User: The target is the Tetracyclin repressor SlmA-like C-terminal domain-containing protein from Cyanophyceae.

Target sequence: MVRLSWTGTPLEIAIPELIRAVIAAHAINPRLHQVLNEEIPRSERLQQMQQAEERIAGLLRAYLERWNSRIHPSNLEMTVFILGRTVESLCHSAVIEHPDFVIDSQFEQEVSNLLLSYLVGKPLLNADLKP

Starting nanobody binder, numbered sequentially: QVQLVESGGGLVQAGGSLRLSCAASGFTNPIGIMAWYRQAPGKEREWVAAISAATGLTRYADSVKGRFTISRDNAKNTVYLQMNSLKPEDTAVYYCNVFEILPDLSADEYWGQGTQVTVSA

Structure prediction before any mutation:
């Protein structure tokens, strides 16, 4: 890949930018999100949410492939799944249950720290079973 | 219409200093990540430094840590690269870069045309 995209930027810069962007996407039109939940059939709403999750996963996968040796989790596909679903779920739930979180910079910071801690922090449950 | 214009390049002797500027125009929202990259002759473009518009956090490539400082002036929508203790291996074209993730979760990236920095022994 010859593109000099954000994948050249360290985790501590790139991950908060991703989180900020996902939160902003959910905050731009809260009334649109409400209409989608009420006016559009469940199958179409699910498809739209899956498309958002796929875009988040795509950005994460492209980024983490470059930084694979710098992160703790070794299973990239599982990591991207966990993080993509976590970010989308938190932002979606916040729009519905705590819209004040969506405009709070502390929420952005907490979600960013959650991802960063997962990616670079040492696990408390050591799966290394070597003797 | 988005434009990035670098300035401040030039010829300098080893040990000297230069300050690069990148004036960003045409952005209506907070800029995401602003960065400097460089490309020496015959080499691939490499990342040098980045700053988050949202948090102000900065990071540097190992080869420039302690010598280069990235900063941003939000009022002027301008990013700077202060380059001290310059070495001949810092000779390159320096590019300003902006990266954004848009509300539809697509990504946009913008590059300046570059400014030449030449460090003589």

All structures and effects discussed here are computed predictions, not measurements.

Is the binder's Ile33→Lys/Ala50→Val mutant a gain, a loss or neutral for binding?

Model: A large predicted loss. Ile33 in CDR1 rests against target Thr9, Ile13 and Glu17, while Ala50 in CDR2 hardly reaches the target. The mutant cannot be placed reliably, so a buried charge or crowding is only a possible cause. The starting design remains the running best.

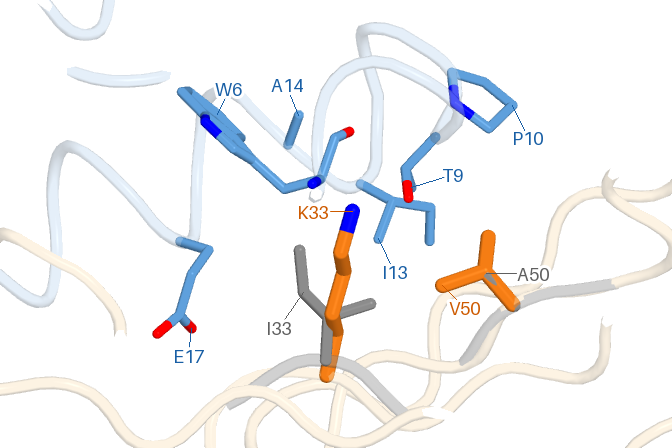
Ile33→Lys/Ala50→Val overlaid on the earlier pose near target Thr9, Ile13 and Glu17, with old side chains gray, new ones orange and target residues blue. In every panel, a dashed line is a polar contact in that particular model; a bond that most other predictions lack is treated as absent in the text.

User: What happens to binding with Gly32→His/Phe99→Lys?

Model: It likely stays put. His32 in CDR1 meets target Glu17 and Ala21, where glycine offers little, and Lys99 in CDR3 keeps phenylalanine's contact with target Trp6. Other contacts come and go, and neither substitution is kept.

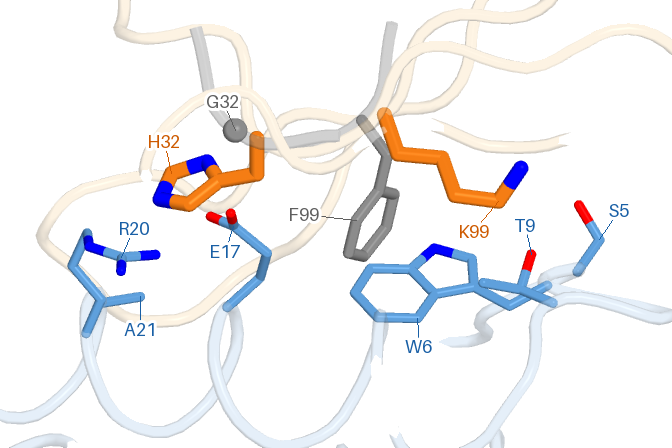
Gly32→His/Phe99→Lys near target Trp6, Glu17 and Ala21.

User: Does Thr58→Ile/Ala107→Leu reduce affinity for the target?

Model: No, it raises the predicted affinity. In CDR3, Ala107 only grazes target Leu59, whereas leucine lies against target Arg3 and Trp6. Position 58 in CDR2 stays marginal, so the added nonpolar surface at 107 is a plausible cause, though it is not tested alone. Both substitutions enter the running best.

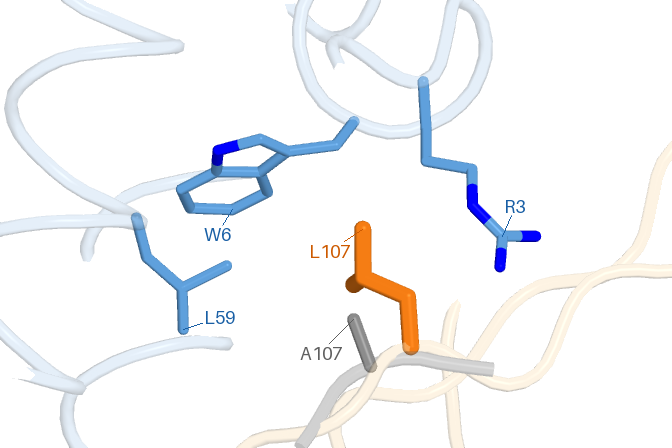
Ala107→Leu with target Arg3, Trp6 and Leu59.

User: How would you label Ile33→Leu/Asn97→Glu: gain, loss or neutral?

Model: Loss, and a large one in the prediction. Leu33 keeps target Ile13 and Glu17 and adds Thr9, while Glu97 in CDR3 hardly engages. However, binder Arg45, Phe99 and Ile101 lose contact with target Leu4, Ser5 and Trp6, respectively, suggesting a looser hold on the N-terminal segment. The mutant is dropped.

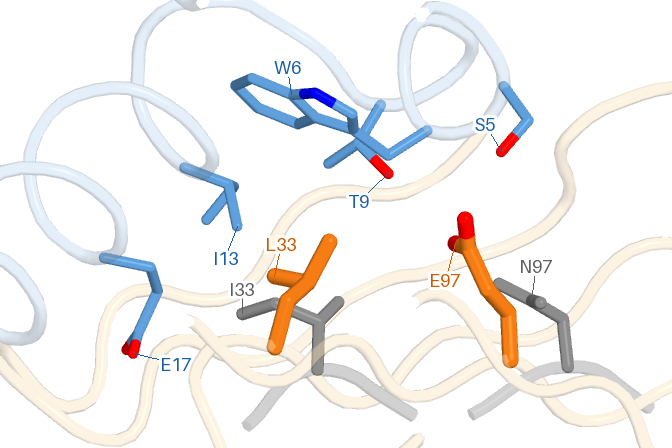
Ile33→Leu/Asn97→Glu near target Ser5, Thr9, Ile13 and Glu17.

User: What does Thr55→Ile/Leu107→Gly do to binding?

Model: It likely goes down. Glycine removes the side chain covering target Arg3 and Trp6 and may loosen CDR3, while position 55 in CDR2 stays peripheral. This fits a useful role for Leu107, and the running best stands.

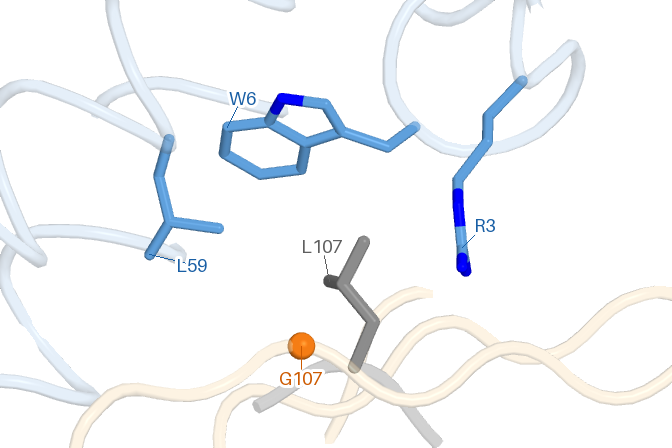
Leu107→Gly with target Arg3, Trp6 and Leu59.

User: Does Gly32→Ala/Ala54→Ser/Asp104→Ala weaken binding?

Model: Yes, predicted binding falls sharply. Ala32 meets target Glu17, Ser54 in CDR2 adds hydrogen bonds to target Glu17 and Arg20, and position 104 in CDR3 still just brushes target Arg55. But the binder shifts and loses contacts with target Leu4, Ser5 and Trp6, which may outweigh the new bonds. None is kept.

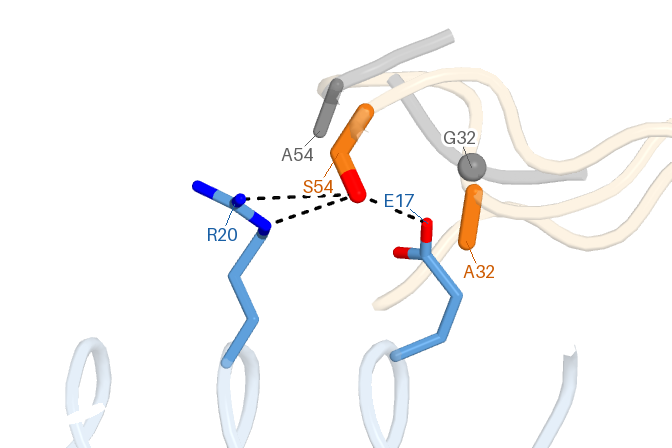
Gly32→Ala/Ala54→Ser beside target Glu17 and Arg20.

User: Is Asn97→Arg/Phe99→Leu/Ile101→Leu a gain, a loss or neutral?

Model: A large predicted loss. In the running best, which stays, Phe99 covers target Ser5, Trp6 and Thr9, and Ile101 sits among target Trp6, Glu17, Leu18, Ala21 and Leu59. Reshaping both while adding a bulky charge at 97 may spoil CDR3's fit, but there is no dependable pose to confirm it.

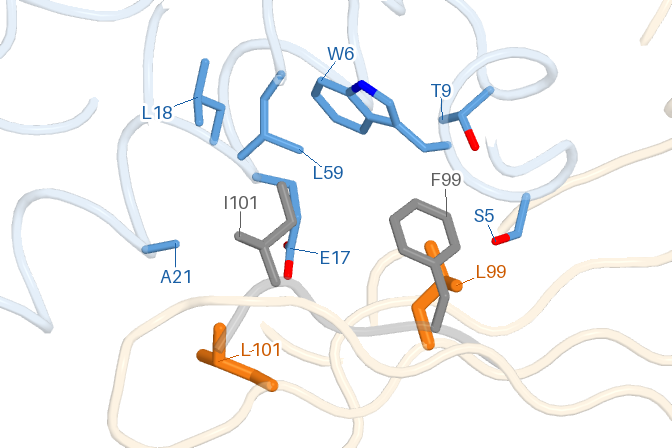
Phe99→Leu/Ile101→Leu overlaid on the earlier pose near target Trp6, Thr9, Leu18 and Ala21.

User: What happens to binding with Arg59→Ile/Leu105→Glu/Leu107→Ile?

Model: It likely drops steeply, and the binder's placement becomes uncertain. Leu105 in CDR3 normally occupies a largely nonpolar patch of target Ala21, Val22, Arg55 and Ile56, where a carboxylate could be costly to bury. The substitutions may also disturb binder Arg59 on target Pro10 and Ile13, and binder Leu107 on target Arg3 and Trp6. All are discarded.

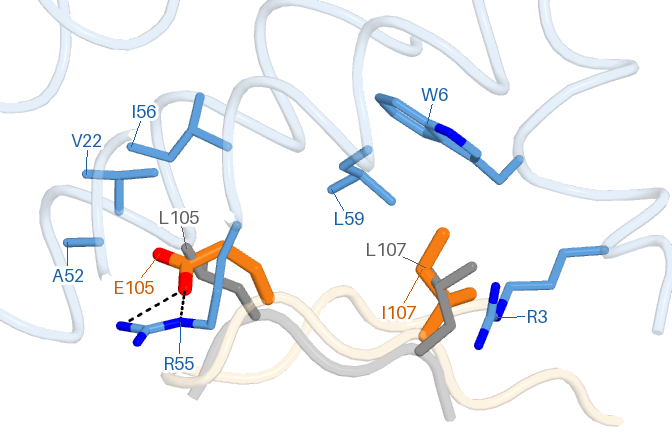
Leu105→Glu/Leu107→Ile near target Trp6, Val22, Arg55 and Ile56.

User: Does Glu100→Tyr/Leu105→Tyr/Leu107→Phe reduce affinity?

Model: No, predicted affinity is about the same. Tyr105 stays on leucine's patch, trading target Ala21 for Ala25 and Ala52. Phe107 keeps target Trp6 but loses Arg3, and position 100 remains marginal. Aromatic rings seem tolerated here, but the running best is unchanged.

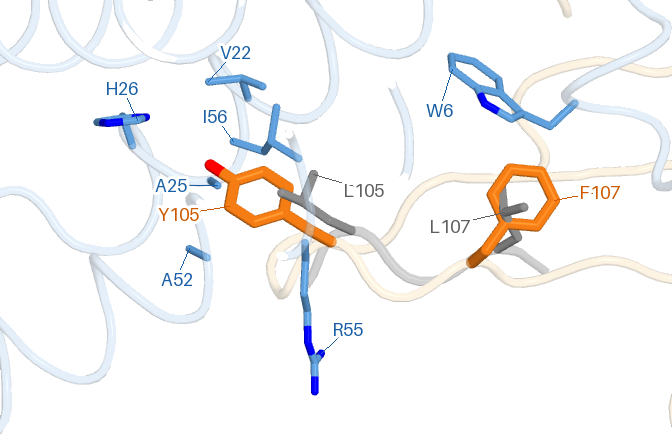
Leu105→Tyr/Leu107→Phe near target Trp6, Val22, Ala25 and Ala52.

User: Gain, loss or neutral for Leu102→Val/Pro103→Glu?

Model: Neutral, by prediction. CDR3 position 102 gives up a faint contact with target Ala21, and Glu103 only skims target Ile28, where proline rests. These contacts appear to matter little, and neither substitution is carried forward.

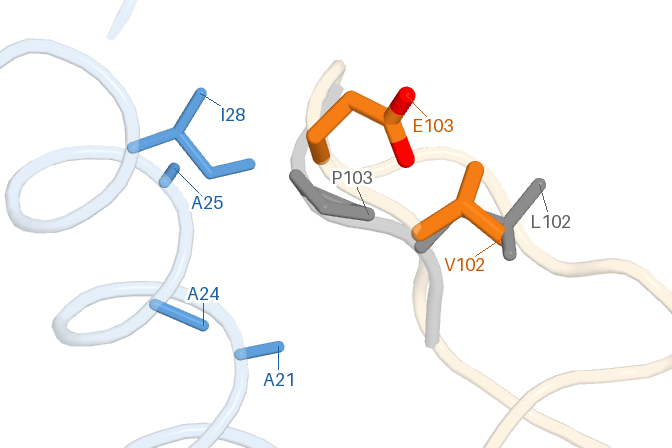
Leu102→Val/Pro103→Glu near target Ala21, Ala25 and Ile28.

User: How does binding respond to Ala54→Arg/Phe99→Trp?

Model: It likely goes up. Arg54 keeps alanine's contact with target Arg20, despite their like charges, and adds salt bridges to target Glu17 and Glu108. Trp99 retains phenylalanine's contacts, reaches target Glu17, and hydrogen bonds to target Thr9 and the Ser5 backbone. Either substitution could be responsible, and both join the running best.

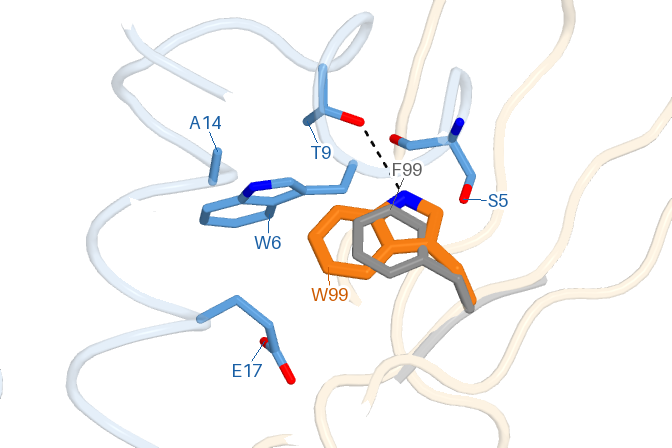
Phe99→Trp with target Ser5, Trp6, Thr9 and Glu17.

User: Does Leu57→Ile/Ile101→Asn lower affinity?

Model: Yes, predicted affinity falls greatly, with no reliable pose. Asparagine puts a polar amide where Ile101 meets target Trp6, Leu18, Ala21 and Leu59, probably a poor match for that hydrophobic cluster. Altered branching at CDR2 position 57, against target Ile13, may contribute. The running best holds.

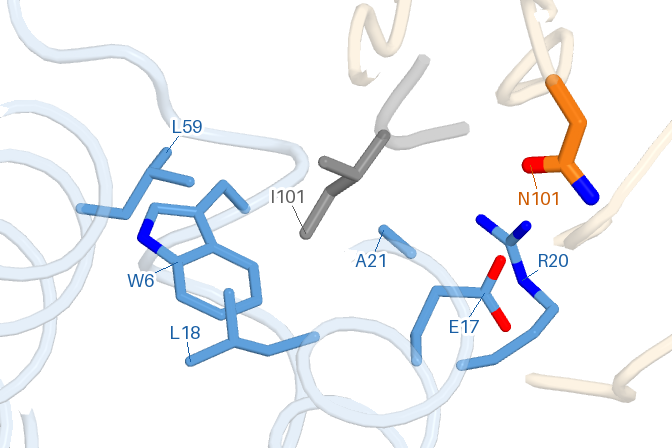
Ile101→Asn overlaid on the earlier pose near target Trp6, Leu18, Ala21 and Leu59.

User: Would you call Ile58→Val/Ile101→Tyr/Asp104→Glu a gain, a loss or neutral?

Model: A large predicted loss, so it is set aside. Binder positions 58 and 104 have little contact to lose, which suggests that tyrosine is too bulky or rigid for Ile101's site. The mutant's placement is too uncertain to check that.

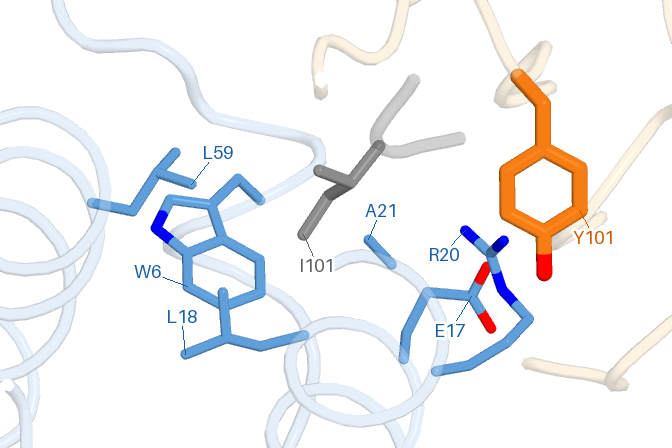
Ile101→Tyr overlaid on the earlier pose near target Trp6, Leu18, Ala21 and Leu59.

User: What happens to binding with Ala50→Gly/Arg54→Tyr/Leu57→Met?

Model: It likely falls a long way. Tyr54 lies against target Glu17 and Arg20 but cannot form arginine's salt bridges, while contacts at 50 and 57 are unchanged. Binder Tyr37 and Trp99 also lose hydrogen bonds to the target backbone at Leu4 and Ser5. These polar losses may explain the drop, and nothing is kept.

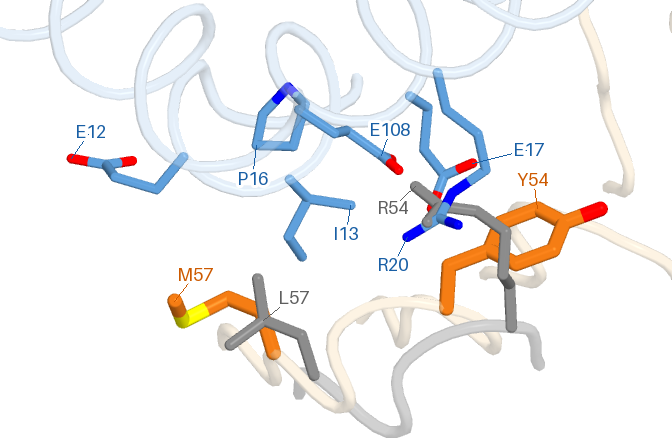
Arg54→Tyr/Leu57→Met near target Ile13, Glu17, Arg20 and Glu108.

User: Does Ile101→Met/Pro103→Ala/Asp104→Ser reduce affinity?

Model: No, it is predicted to raise it. Flexible Met101 keeps isoleucine's hydrophobic partners and adds a backbone hydrogen bond to target Glu17. Previously marginal positions also engage: Ala103 settles against target Ala24 and Ala25, and Ser104's backbone bonds to target Arg55. CDR3 may seat better as a whole, and all three enter the running best.

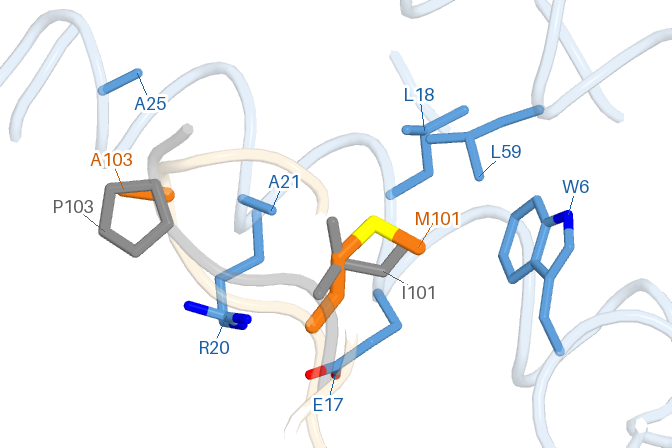
Ile101→Met/Pro103→Ala near target Trp6, Glu17, Leu18 and Ala25.

User: Is Arg54→Tyr/Glu109→Asp a gain, a loss or neutral?

Model: A large predicted loss. Tyr54 gives up the salt bridge to target Glu108. In CDR3, the shorter Asp109 still hydrogen bonds to target Ser5 but loses glutamate's packing and salt bridge with target Arg3. Either missing charge pair could matter, and the mutant is dropped.

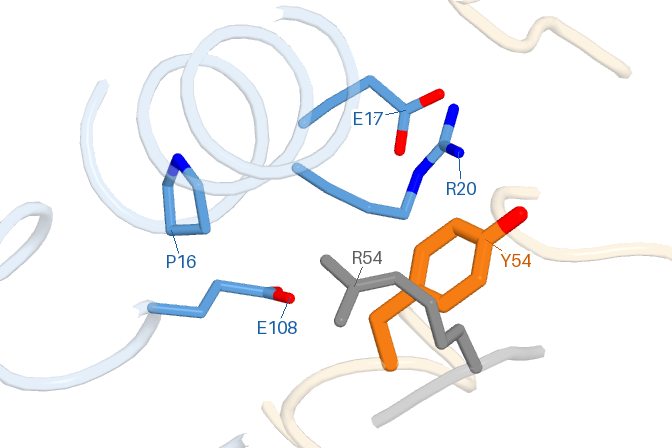
Arg54→Tyr with target Pro16, Glu17, Arg20 and Glu108.

User: Which design is best overall, and what does this target want from a binder?

Model: The best carries Ala54→Arg/Thr58→Ile/Phe99→Trp/Ile101→Met/Pro103→Ala/Asp104→Ser/Ala107→Leu. Its interface is confidently modelled, and it is predicted to bind far better than the start.

Its sequence: QVQLVESGGGLVQAGGSLRLSCAASGFTNPIGIMAWYRQAPGKEREWVAAISARTGLIRYADSVKGRFTISRDNAKNTVYLQMNSLKPEDTAVYYCNVWEMLASLSLDEYWGQGTQVTVSA

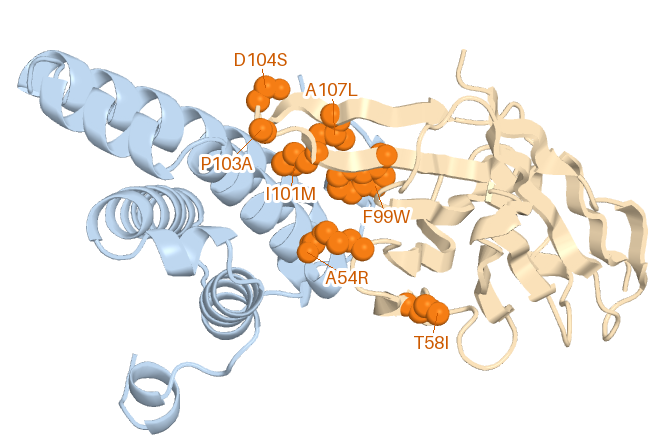
The final complex, with the target pale blue, the binder pale orange and side chains that differ from the start as orange spheres.

The predictions favor a hydrophobic CDR3 spanning the target's N-terminal segment and neighboring helices. That means tryptophan at 99 and leucine at 107 around target Trp6, methionine or isoleucine at 101 against target Leu18, Ala21 and Leu59, and leucine or tyrosine at 105 by target Val22. Small residues suit 103 and 104. Around this core, they favor binder Arg54 paired with target Glu108 and binder Glu109 with target Arg3. Binder Ile33 and Leu57 cover target Ile13, while framework Tyr37, Arg45 and Trp47 line the target from Leu4 to Pro10.

The predictions disfavor mutants with asparagine, tyrosine or even leucine at 101, lysine at 33, glutamate at 105, glycine at 107 or tyrosine at 54, and those that gain hydrogen bonds at the expense of the target's Leu4 to Trp6 segment. Because every mutant combines substitutions, each single-position preference remains an inference.